Tuning a minibinder against a Streptomyces helix-turn-helix regulator

A leucine flanked by arginines sits at the heart of this site, an oily spot amid positive charge. It belongs to the target, a helix-turn-helix transcriptional regulator from Streptomyces.

Target sequence, possibly one domain of the protein: MTAPVQVGLPQTSGGPAPTLTERELNVLQRVANGASYVMLAAEWHIAEVTVRGYGLRVMRKLGASSITHAVLLACHAGILDGRPRRHGDHAGYAAHMYRGEEPCDACHAGELEYRAGLRARNAMKAHAA

Starting binder, 63 residues: MRRELEDAAREAAKEGNAEMARNFRTVVIMLNNATSPEEIREVEELGMDLYERYLRERRAAAQ

This is the structural model for those sequences.
Amino acid sequence: MTAPVQVGLPQTSGGPAPTLTERELNVLQRVANGASYVMLAAEWHIAEVTVRGYGLRVMRKLGASSITHAVLLACHAGILDGRPRRHGDHAGYAAHMYRGEEPCDACHAGELEYRAGLRARNAMKAHAA
Amino acid sequence: MRRELEDAAREAAKEGNAEMARNFRTVVIMLNNATSPEEIREVEELGMDLYERYLRERRAAAQ
């Protein structure tokens, strides 16, 4: 057994926890952030039906009734970070860094303003997220 | 199973459930493209799960 990754959700018996492929995880992550299957198909230069197939596999692997339900289950299992997304500020920048991803333009700009404010105040402040 | 999924897609479309109709058509295409017994079995299981969910949703809506 590799890992009981679905913390807080009942596990079905009969085998190892399901593992999403890289493409399946990417679909789930993008949909969680508001992408549609059509948008992903265009971005990835593949047929929409192919993207929808990834979504159906994700739903079955997570036991979800919809791709939206799959997002919720993935957050509960720790596969996705379900914390509210903050953008345009230091907290949003830090969240990107924690996840090992490049900050979006808004978060990059907000971090620059945050750092400028710190220099002006000559002190580092702890911030609640 | 393919014919049953095609029928379900048409029925969902007639009800105005475009999302479910697309899902059923997707599984049909996946069956057409499947090349190994393992993949065929996986896709058939997807189709059965989808069909069972569709019927459950219809029952709930009809009350």
């Amino acid at each position: 057994m590799t890992a009981p990754v679905q913390v807080g959700l009942p596990q079905t018996s009969g085998g190892p926890a399901p593992t999403l492929t890289e493409r399946e995880l990417n679909v789930l992550q993008r949909v969680a952030n508001g992408a549609s299957y059509v948008m992903l198909a265009a971005e990835w230069h593949i047929a929409e039906v192919t993207v929808r197939g990834y979504g159906l596999r994700v739903m079955r692997k997570l036991g979800a009734s919809s791709i939206t339900h799959a997002v919720l289950l993935a957050c509960h299992a720790g596969i996705l970070d379900g914390r509210p997304r903050r953008h345009g500020d230091h907290a949003g920048y830090a969240a990107h860094m924690y996840r090992g991803e490049e900050p979006c333009d808004a978060c990059h700009a907000g971090e620059l303003e945050y750092r400028a404010g710190l220099r002006a105040r000559n002190a580092m402040k702890a911030h609640a997220a | 199973m393919r014919r049953e999924l095609e029928d379900a897609a048409r029925e969902a479309a007639k009800e105005g459930n475009a999302e479910m109709a697309r899902n059923f058509r997707t599984v049909v295409i996946m069956l057409n493209n499947a090349t190994s017994p393992e993949e065929i079995r996986e896709v058939e299981e997807l189709g059965m799960d989808l069909y069972e969910r569709y019927l459950r949703e219809r029952r709930a809506a009809a009350q």

Nothing here is measured: structures and binding outcomes alike are computational predictions.

The leucine is target L56, and its neighbours are R52, R57 and R60. The binder faces them with helices 2 and 3. Each variant is built on, and compared with, the template, meaning the best design so far. Mutated residues are always the binder's, and the partners they touch are the target's.

1. R22Q, I29T, M30D and E45D alter residues lying against target R52, V49, G53/R57 and R60, respectively. I'd call this set a heavy loser for predicted binding. The binder finds no reliable placement, possibly because polar groups replace the hydrophobic cover that helix 2 provides.

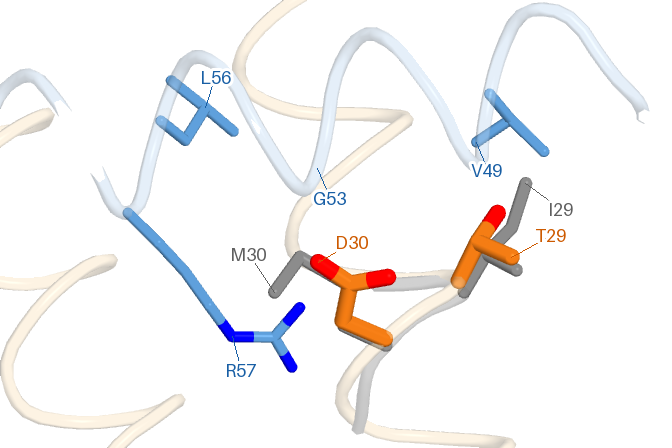
M30D and I29T on the template's pose, with old side chains gray, new ones orange, and target V49, G53, L56 and R57 blue. Throughout, dashed lines are the polar contacts of just the one model drawn; the description keeps to bonds found in a majority of the models.

2. N23D and T26I change helix 2, where N23 hydrogen-bonds to target R52 and touches L56, and T26 meets V49, R52 and L56. The pair leaves the binder's predicted hold far looser. No convincing complex forms; the larger isoleucine may crowd the target helix.

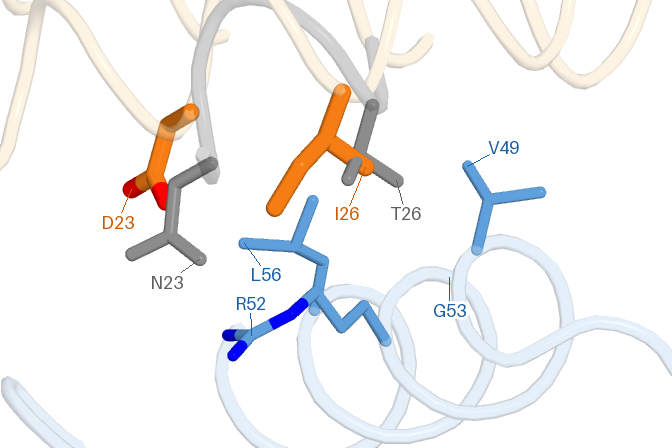
T26I and N23D beside target V49, R52 and L56.

3. L46I and R53Y change helix 3, where L46 rests on target L56, R57 and R60, and binder R53 on S65. With both introduced, predicted affinity rises sharply. I46 keeps the same partners, Y53 lies against A64 and S65 and hydrogen-bonds to the G63 backbone, and binder L50 now reaches L56. A ring probably covers this loop better than arginine while shedding positive charge, though either mutation could contribute. Both enter the template.

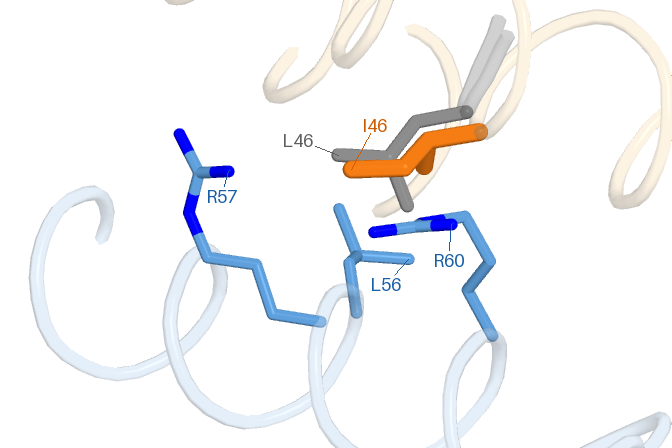
L46I beside target L56, R57 and R60.

4. T26A trims a contact with target R52 and L56, and V43T alters a helix 3 residue grazing R57. Summary for the pair: a large predicted setback. The binding mode is uncertain. A hydroxyl at 43 might disturb the binder's own packing, but the contacts offer no clear cause.

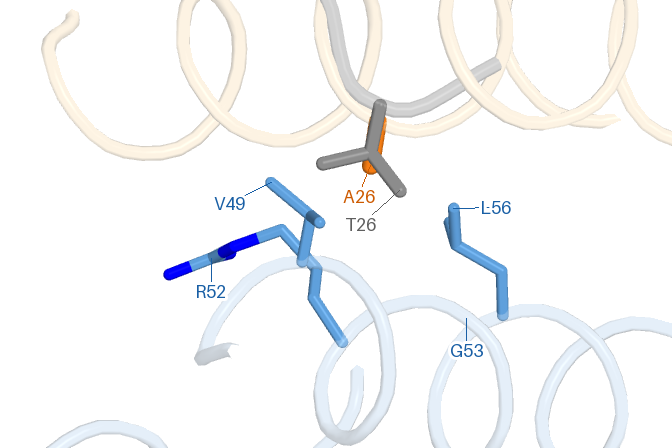
T26A on the template's pose, near target V49, R52 and L56.

5. N23D, E45R, I46E and Y53R replace a hydrogen bond to target R52, a salt bridge to R60, packing around L56 and the loop contact, respectively. I'd call the combination a decided loser in predicted binding. No dependable pose emerges. Plausibly, R45 repels R60 and E46 buries a charge against leucine.

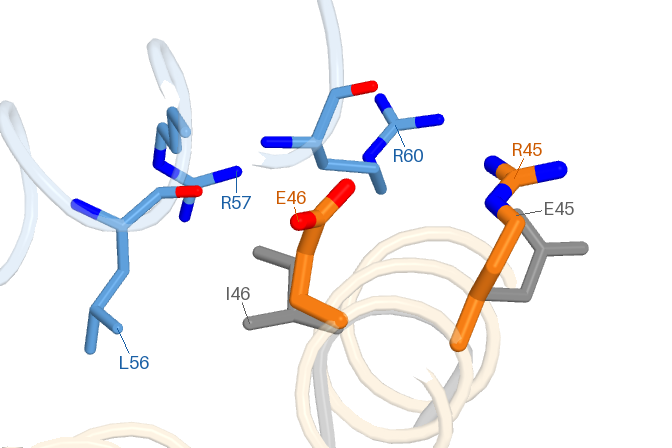
I46E and E45R on the template's pose, near target L56, R57 and R60.

6. T26I and Y53R replace the threonine on target R52 and L56 and the tyrosine on the G63–S65 loop. They leave the modelled grip much weaker. I26 adds contact with V49 and R53 hydrogen-bonds to the S65 backbone, but binder E19 and N23 lose their bonds to R52. New contacts apparently can cost more valuable ones nearby.

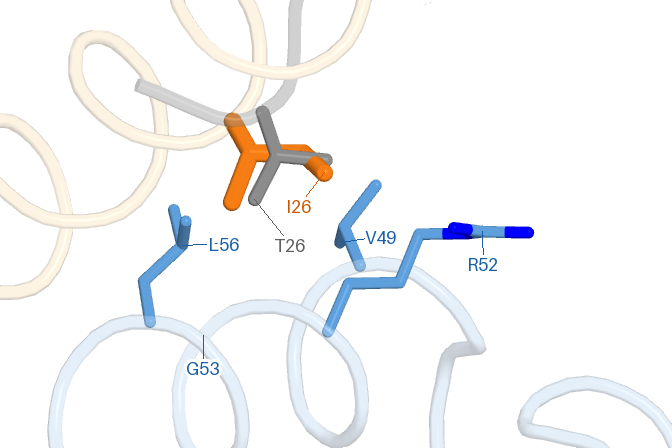
T26I beside target V49, R52 and L56.

7. E15D, T26A, E45Q and E57A come together. T26 touches target R52 and L56, E45 forms a salt bridge with R60, and binder E15 and E57 have no steady partner. With these introduced, computed affinity rises. A26 touches only R52, Q45 still rests on R60, and D15 and A57 make no lasting contact. Alanine may let the helices fit more comfortably, although no mutation is isolated. Its tolerance here casts suspicion on V43T in variant 4. All four enter the template.

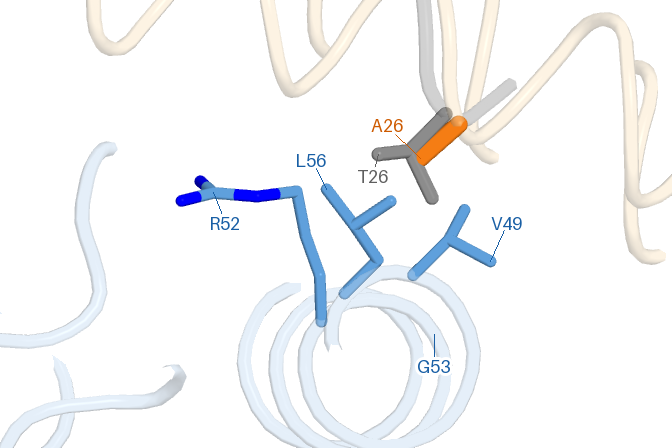
T26A beside target V49, R52 and L56.

8. E42W and L50W replace a glutamate bridging target R57 and R60 and a leucine against L56. Summary for the two tryptophans: a major predicted setback. The binder has no settled position, perhaps because the salt bridges vanish and the rings are too bulky.

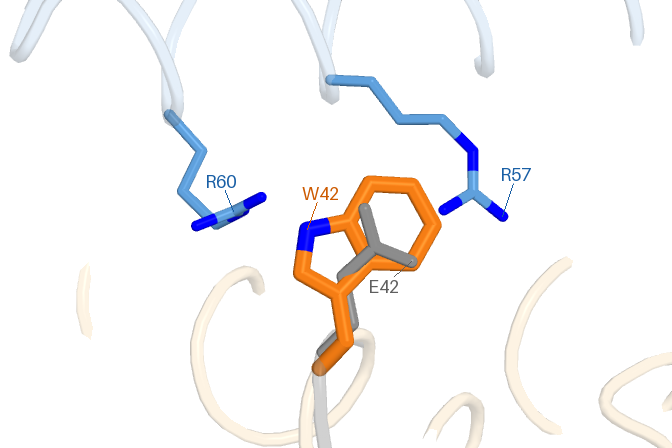
E42W on the template's pose, near target R57 and R60.

9. V43R and L50M alter a glancing contact with target R57 and the packing on L56. I'd call them losers by a wide predicted margin. Docking is uncertain; an arginine beside R57 seems the likelier culprit, but methionine cannot be cleared.

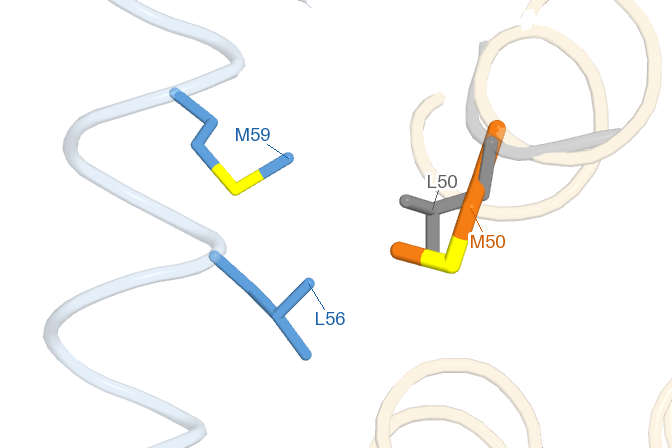
L50M on the template's pose, near target L56 and M59.

10. A26V enlarges the residue against target R52, and E42K reverses the charge paired with R57 and R60. They leave the expected hold far looser. No clear arrangement results. Lysine probably repels both arginines, and valine may add crowding.

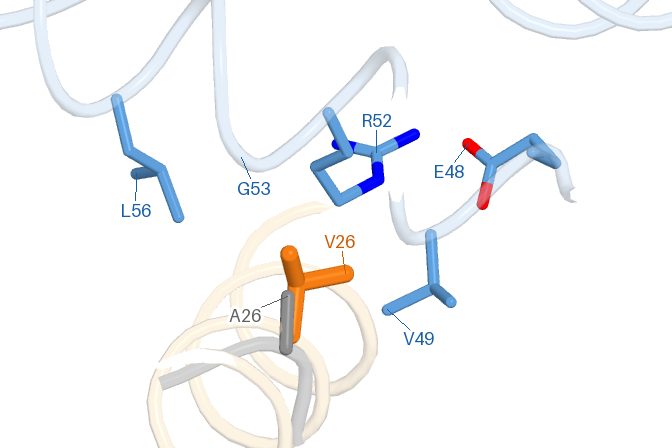
A26V on the template's pose, near target V49, R52 and L56.

11. E19L and A26L change two partners of target R52, one a salt bridge and one a packing contact. With the leucines introduced, predicted affinity falls steeply. The complex is poorly defined, plausibly because L19 cannot pair with a charge and L26 lacks room.

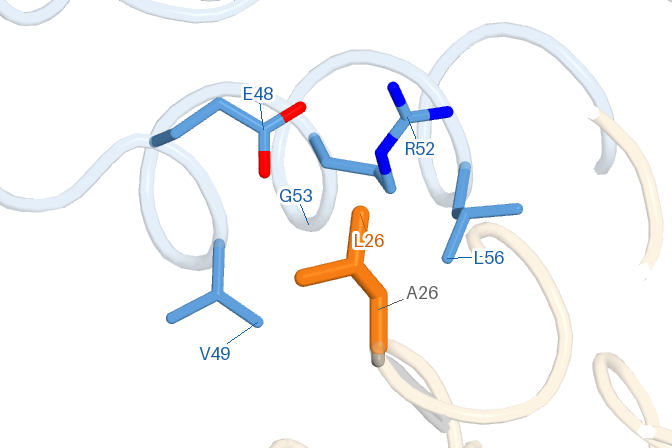
A26L on the template's pose, near target V49, R52 and L56.

12. E19K, Q45M, I46R and D49H alter the salt bridge to target R52 and three residues near R60, of which I46 also touches L56 and R57. Summary for this set: a severe predicted setback. No trustworthy pose appears, likely because the added positive charges face arginines.

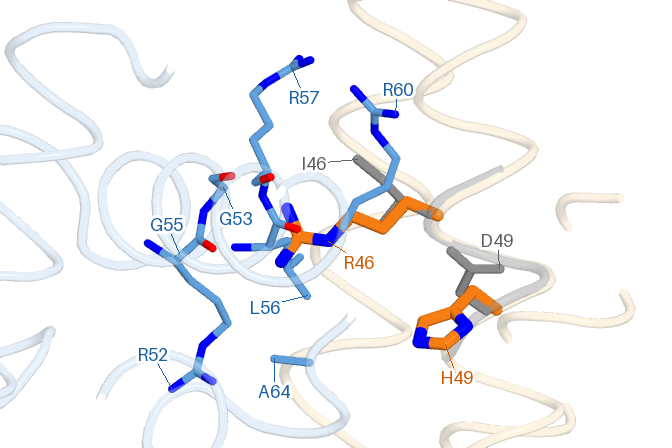
I46R and D49H on the template's pose, near target L56, R57 and R60.

13. A18P, N23D, V27A and Y53R are combined. A18 has no steady partner, N23 bonds to target R52, V27 brushes L56, and Y53 covers A64 and S65. I'd call this variant a big loser for modelled binding. D23 gains a salt bridge to R52, A27 still brushes L56, and R53 bonds to the S65 backbone. Losing the ring's packing, or putting proline in helix 2, may outweigh those gains.

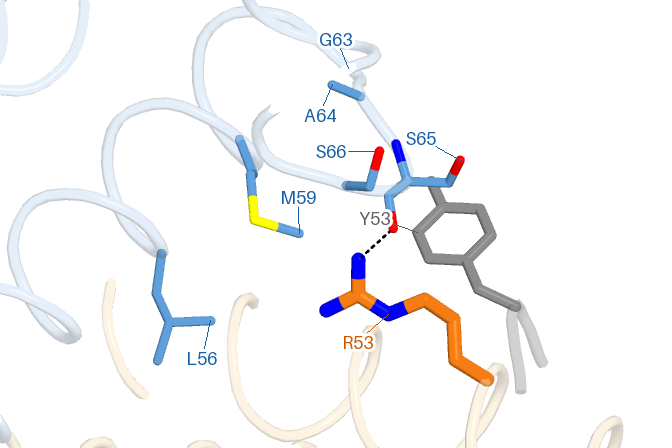
Y53R beside target G63, A64 and S65.

14. E19Q neutralizes the salt-bridge partner of target R52, and A26G removes the methyl resting on that arginine. They leave the predicted hold much looser. Placement becomes unreliable, perhaps because attraction weakens while glycine destabilizes helix 2.

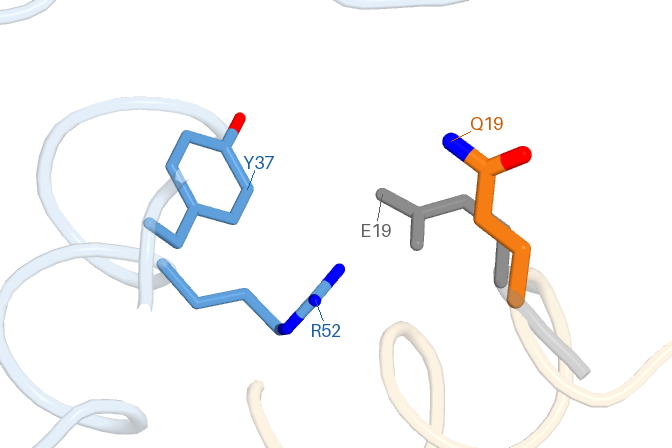
E19Q on the template's pose, near target Y37 and R52.

15. A26N and I46R replace nonpolar contacts with target R52 and with L56, R57 and R60. With these introduced, computed affinity drops greatly. No firm binding mode is found. R46 probably meets repulsion, and asparagine may be too large for position 26.

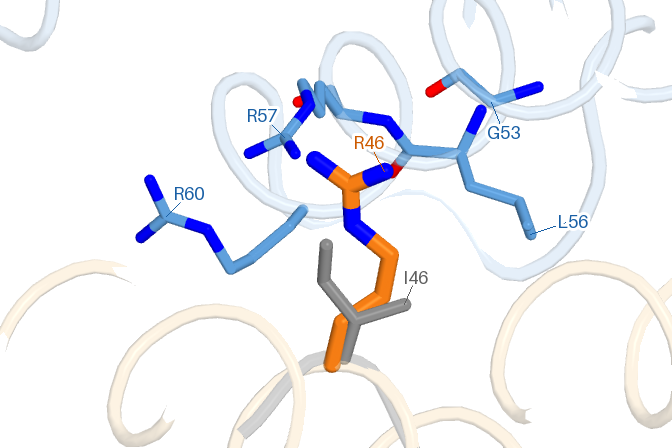
I46R on the template's pose, near target L56, R57 and R60.

16. A18V and E38D change residues in helices 2 and 3 that lack steady target contacts. Summary for the pair: a roughly neutral change in predicted binding, so the template stays. Neither gains a partner, which may explain the indifference, although binder M30 loses touch with target R57.

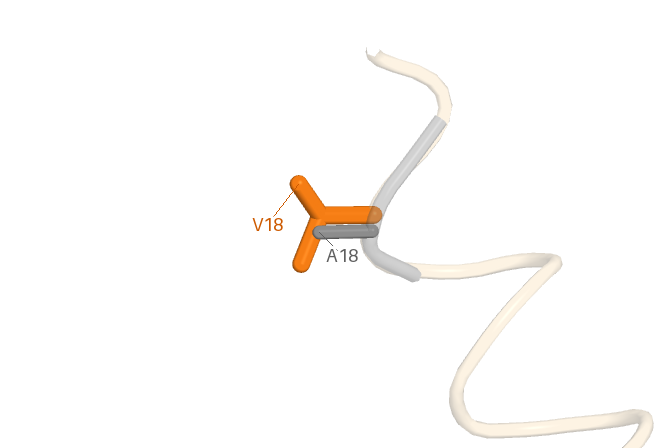
A18V, with no target residue close enough to draw.

17. E19Y and N23Q alter both polar links to target R52, while E42W replaces the bridges to R57 and R60, and V43L a faint R57 contact. I'd call these heavy losers for expected binding. The pose is unresolved, plausibly because all three arginines lose an acidic partner.

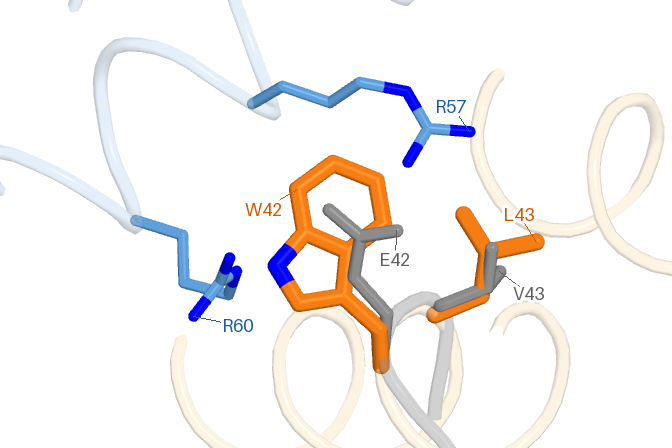
E42W and V43L on the template's pose, near target R57 and R60.

18. N23Y, V27I and L50W enlarge residues around target L56, including one bonded to R52, and Y53T shrinks the cover on A64 and S65. They leave the computed grip far weaker. No credible fit emerges; the centre may be overfilled and the loop left bare.

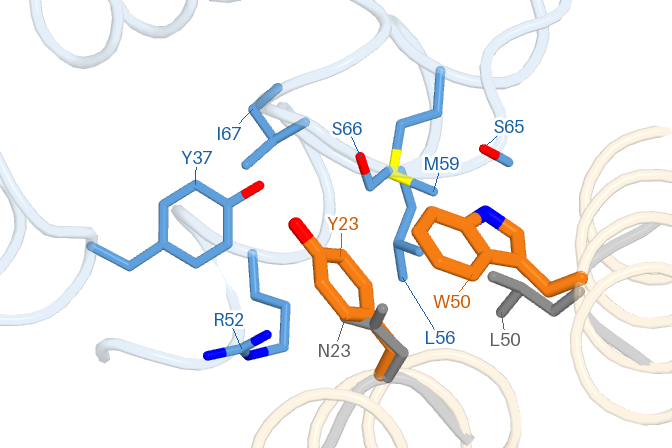
N23Y and L50W on the template's pose, near target R52, L56 and M59.

19. A26L, I29L, I46E and D49Q alter packing on target R52, V49 and the L56 patch, plus a marginal R60 contact. With these introduced, predicted affinity plunges. The binder's position is doubtful. Crowding at 26 is one possible cause, and glutamate may suit the oily L56 poorly despite the nearby arginines.

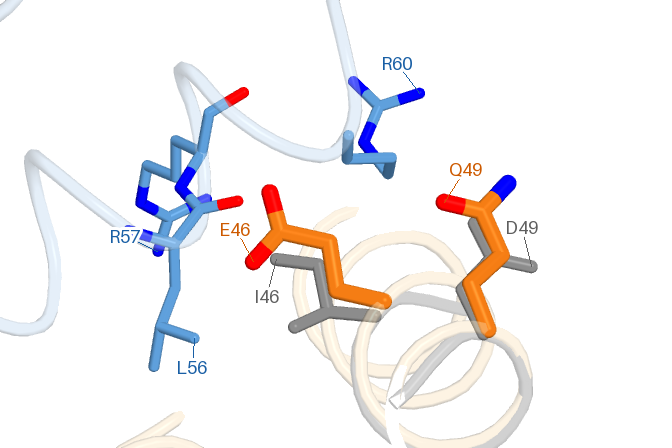
I46E and D49Q on the template's pose, near target L56, R57 and R60.

The best design is variant 7, carrying E15D, T26A, E45Q, L46I, R53Y and E57A. Its interface is confidently modelled, and it is predicted to bind far better than the start.

Final sequence: MRRELEDAAREAAKDGNAEMARNFRAVVIMLNNATSPEEIREVEQIGMDLYEYYLRARRAAAQ

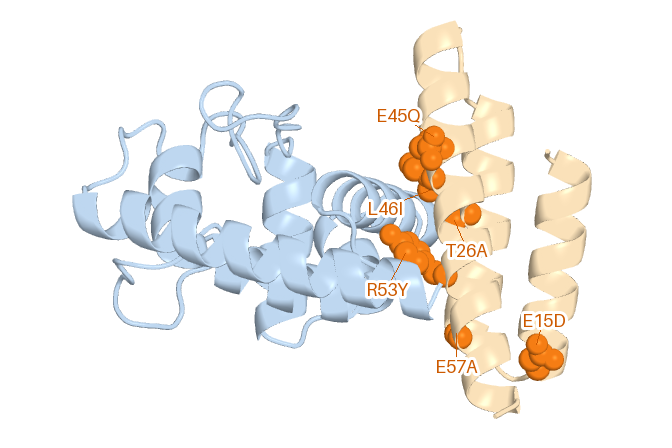
The final complex, with the target pale blue, the binder pale orange and side chains that differ from the start as orange spheres.

The predictions favor a hydrophobic centre with an acidic rim. Binder I46 and L50 cover target L56, while I29 meets V49 and M30 meets G53 and R57. Around them, binder E19 and N23 engage target R52, E39 pairs with R57, and E42 bridges R57 and R60. Neutral glutamine suffices at binder position 45. The favored design also has a small alanine at 26 and a tyrosine at 53 against the target's A64–S65 loop.

Because the mutations come in groups, single-position preferences remain inferences. Still, the predictions argue against new positive charges facing the arginines, removing the acids at 19 or 42, placing any charge at 46, adding bulk at 26 or 50, making 43 polar, or giving up the ring at 53.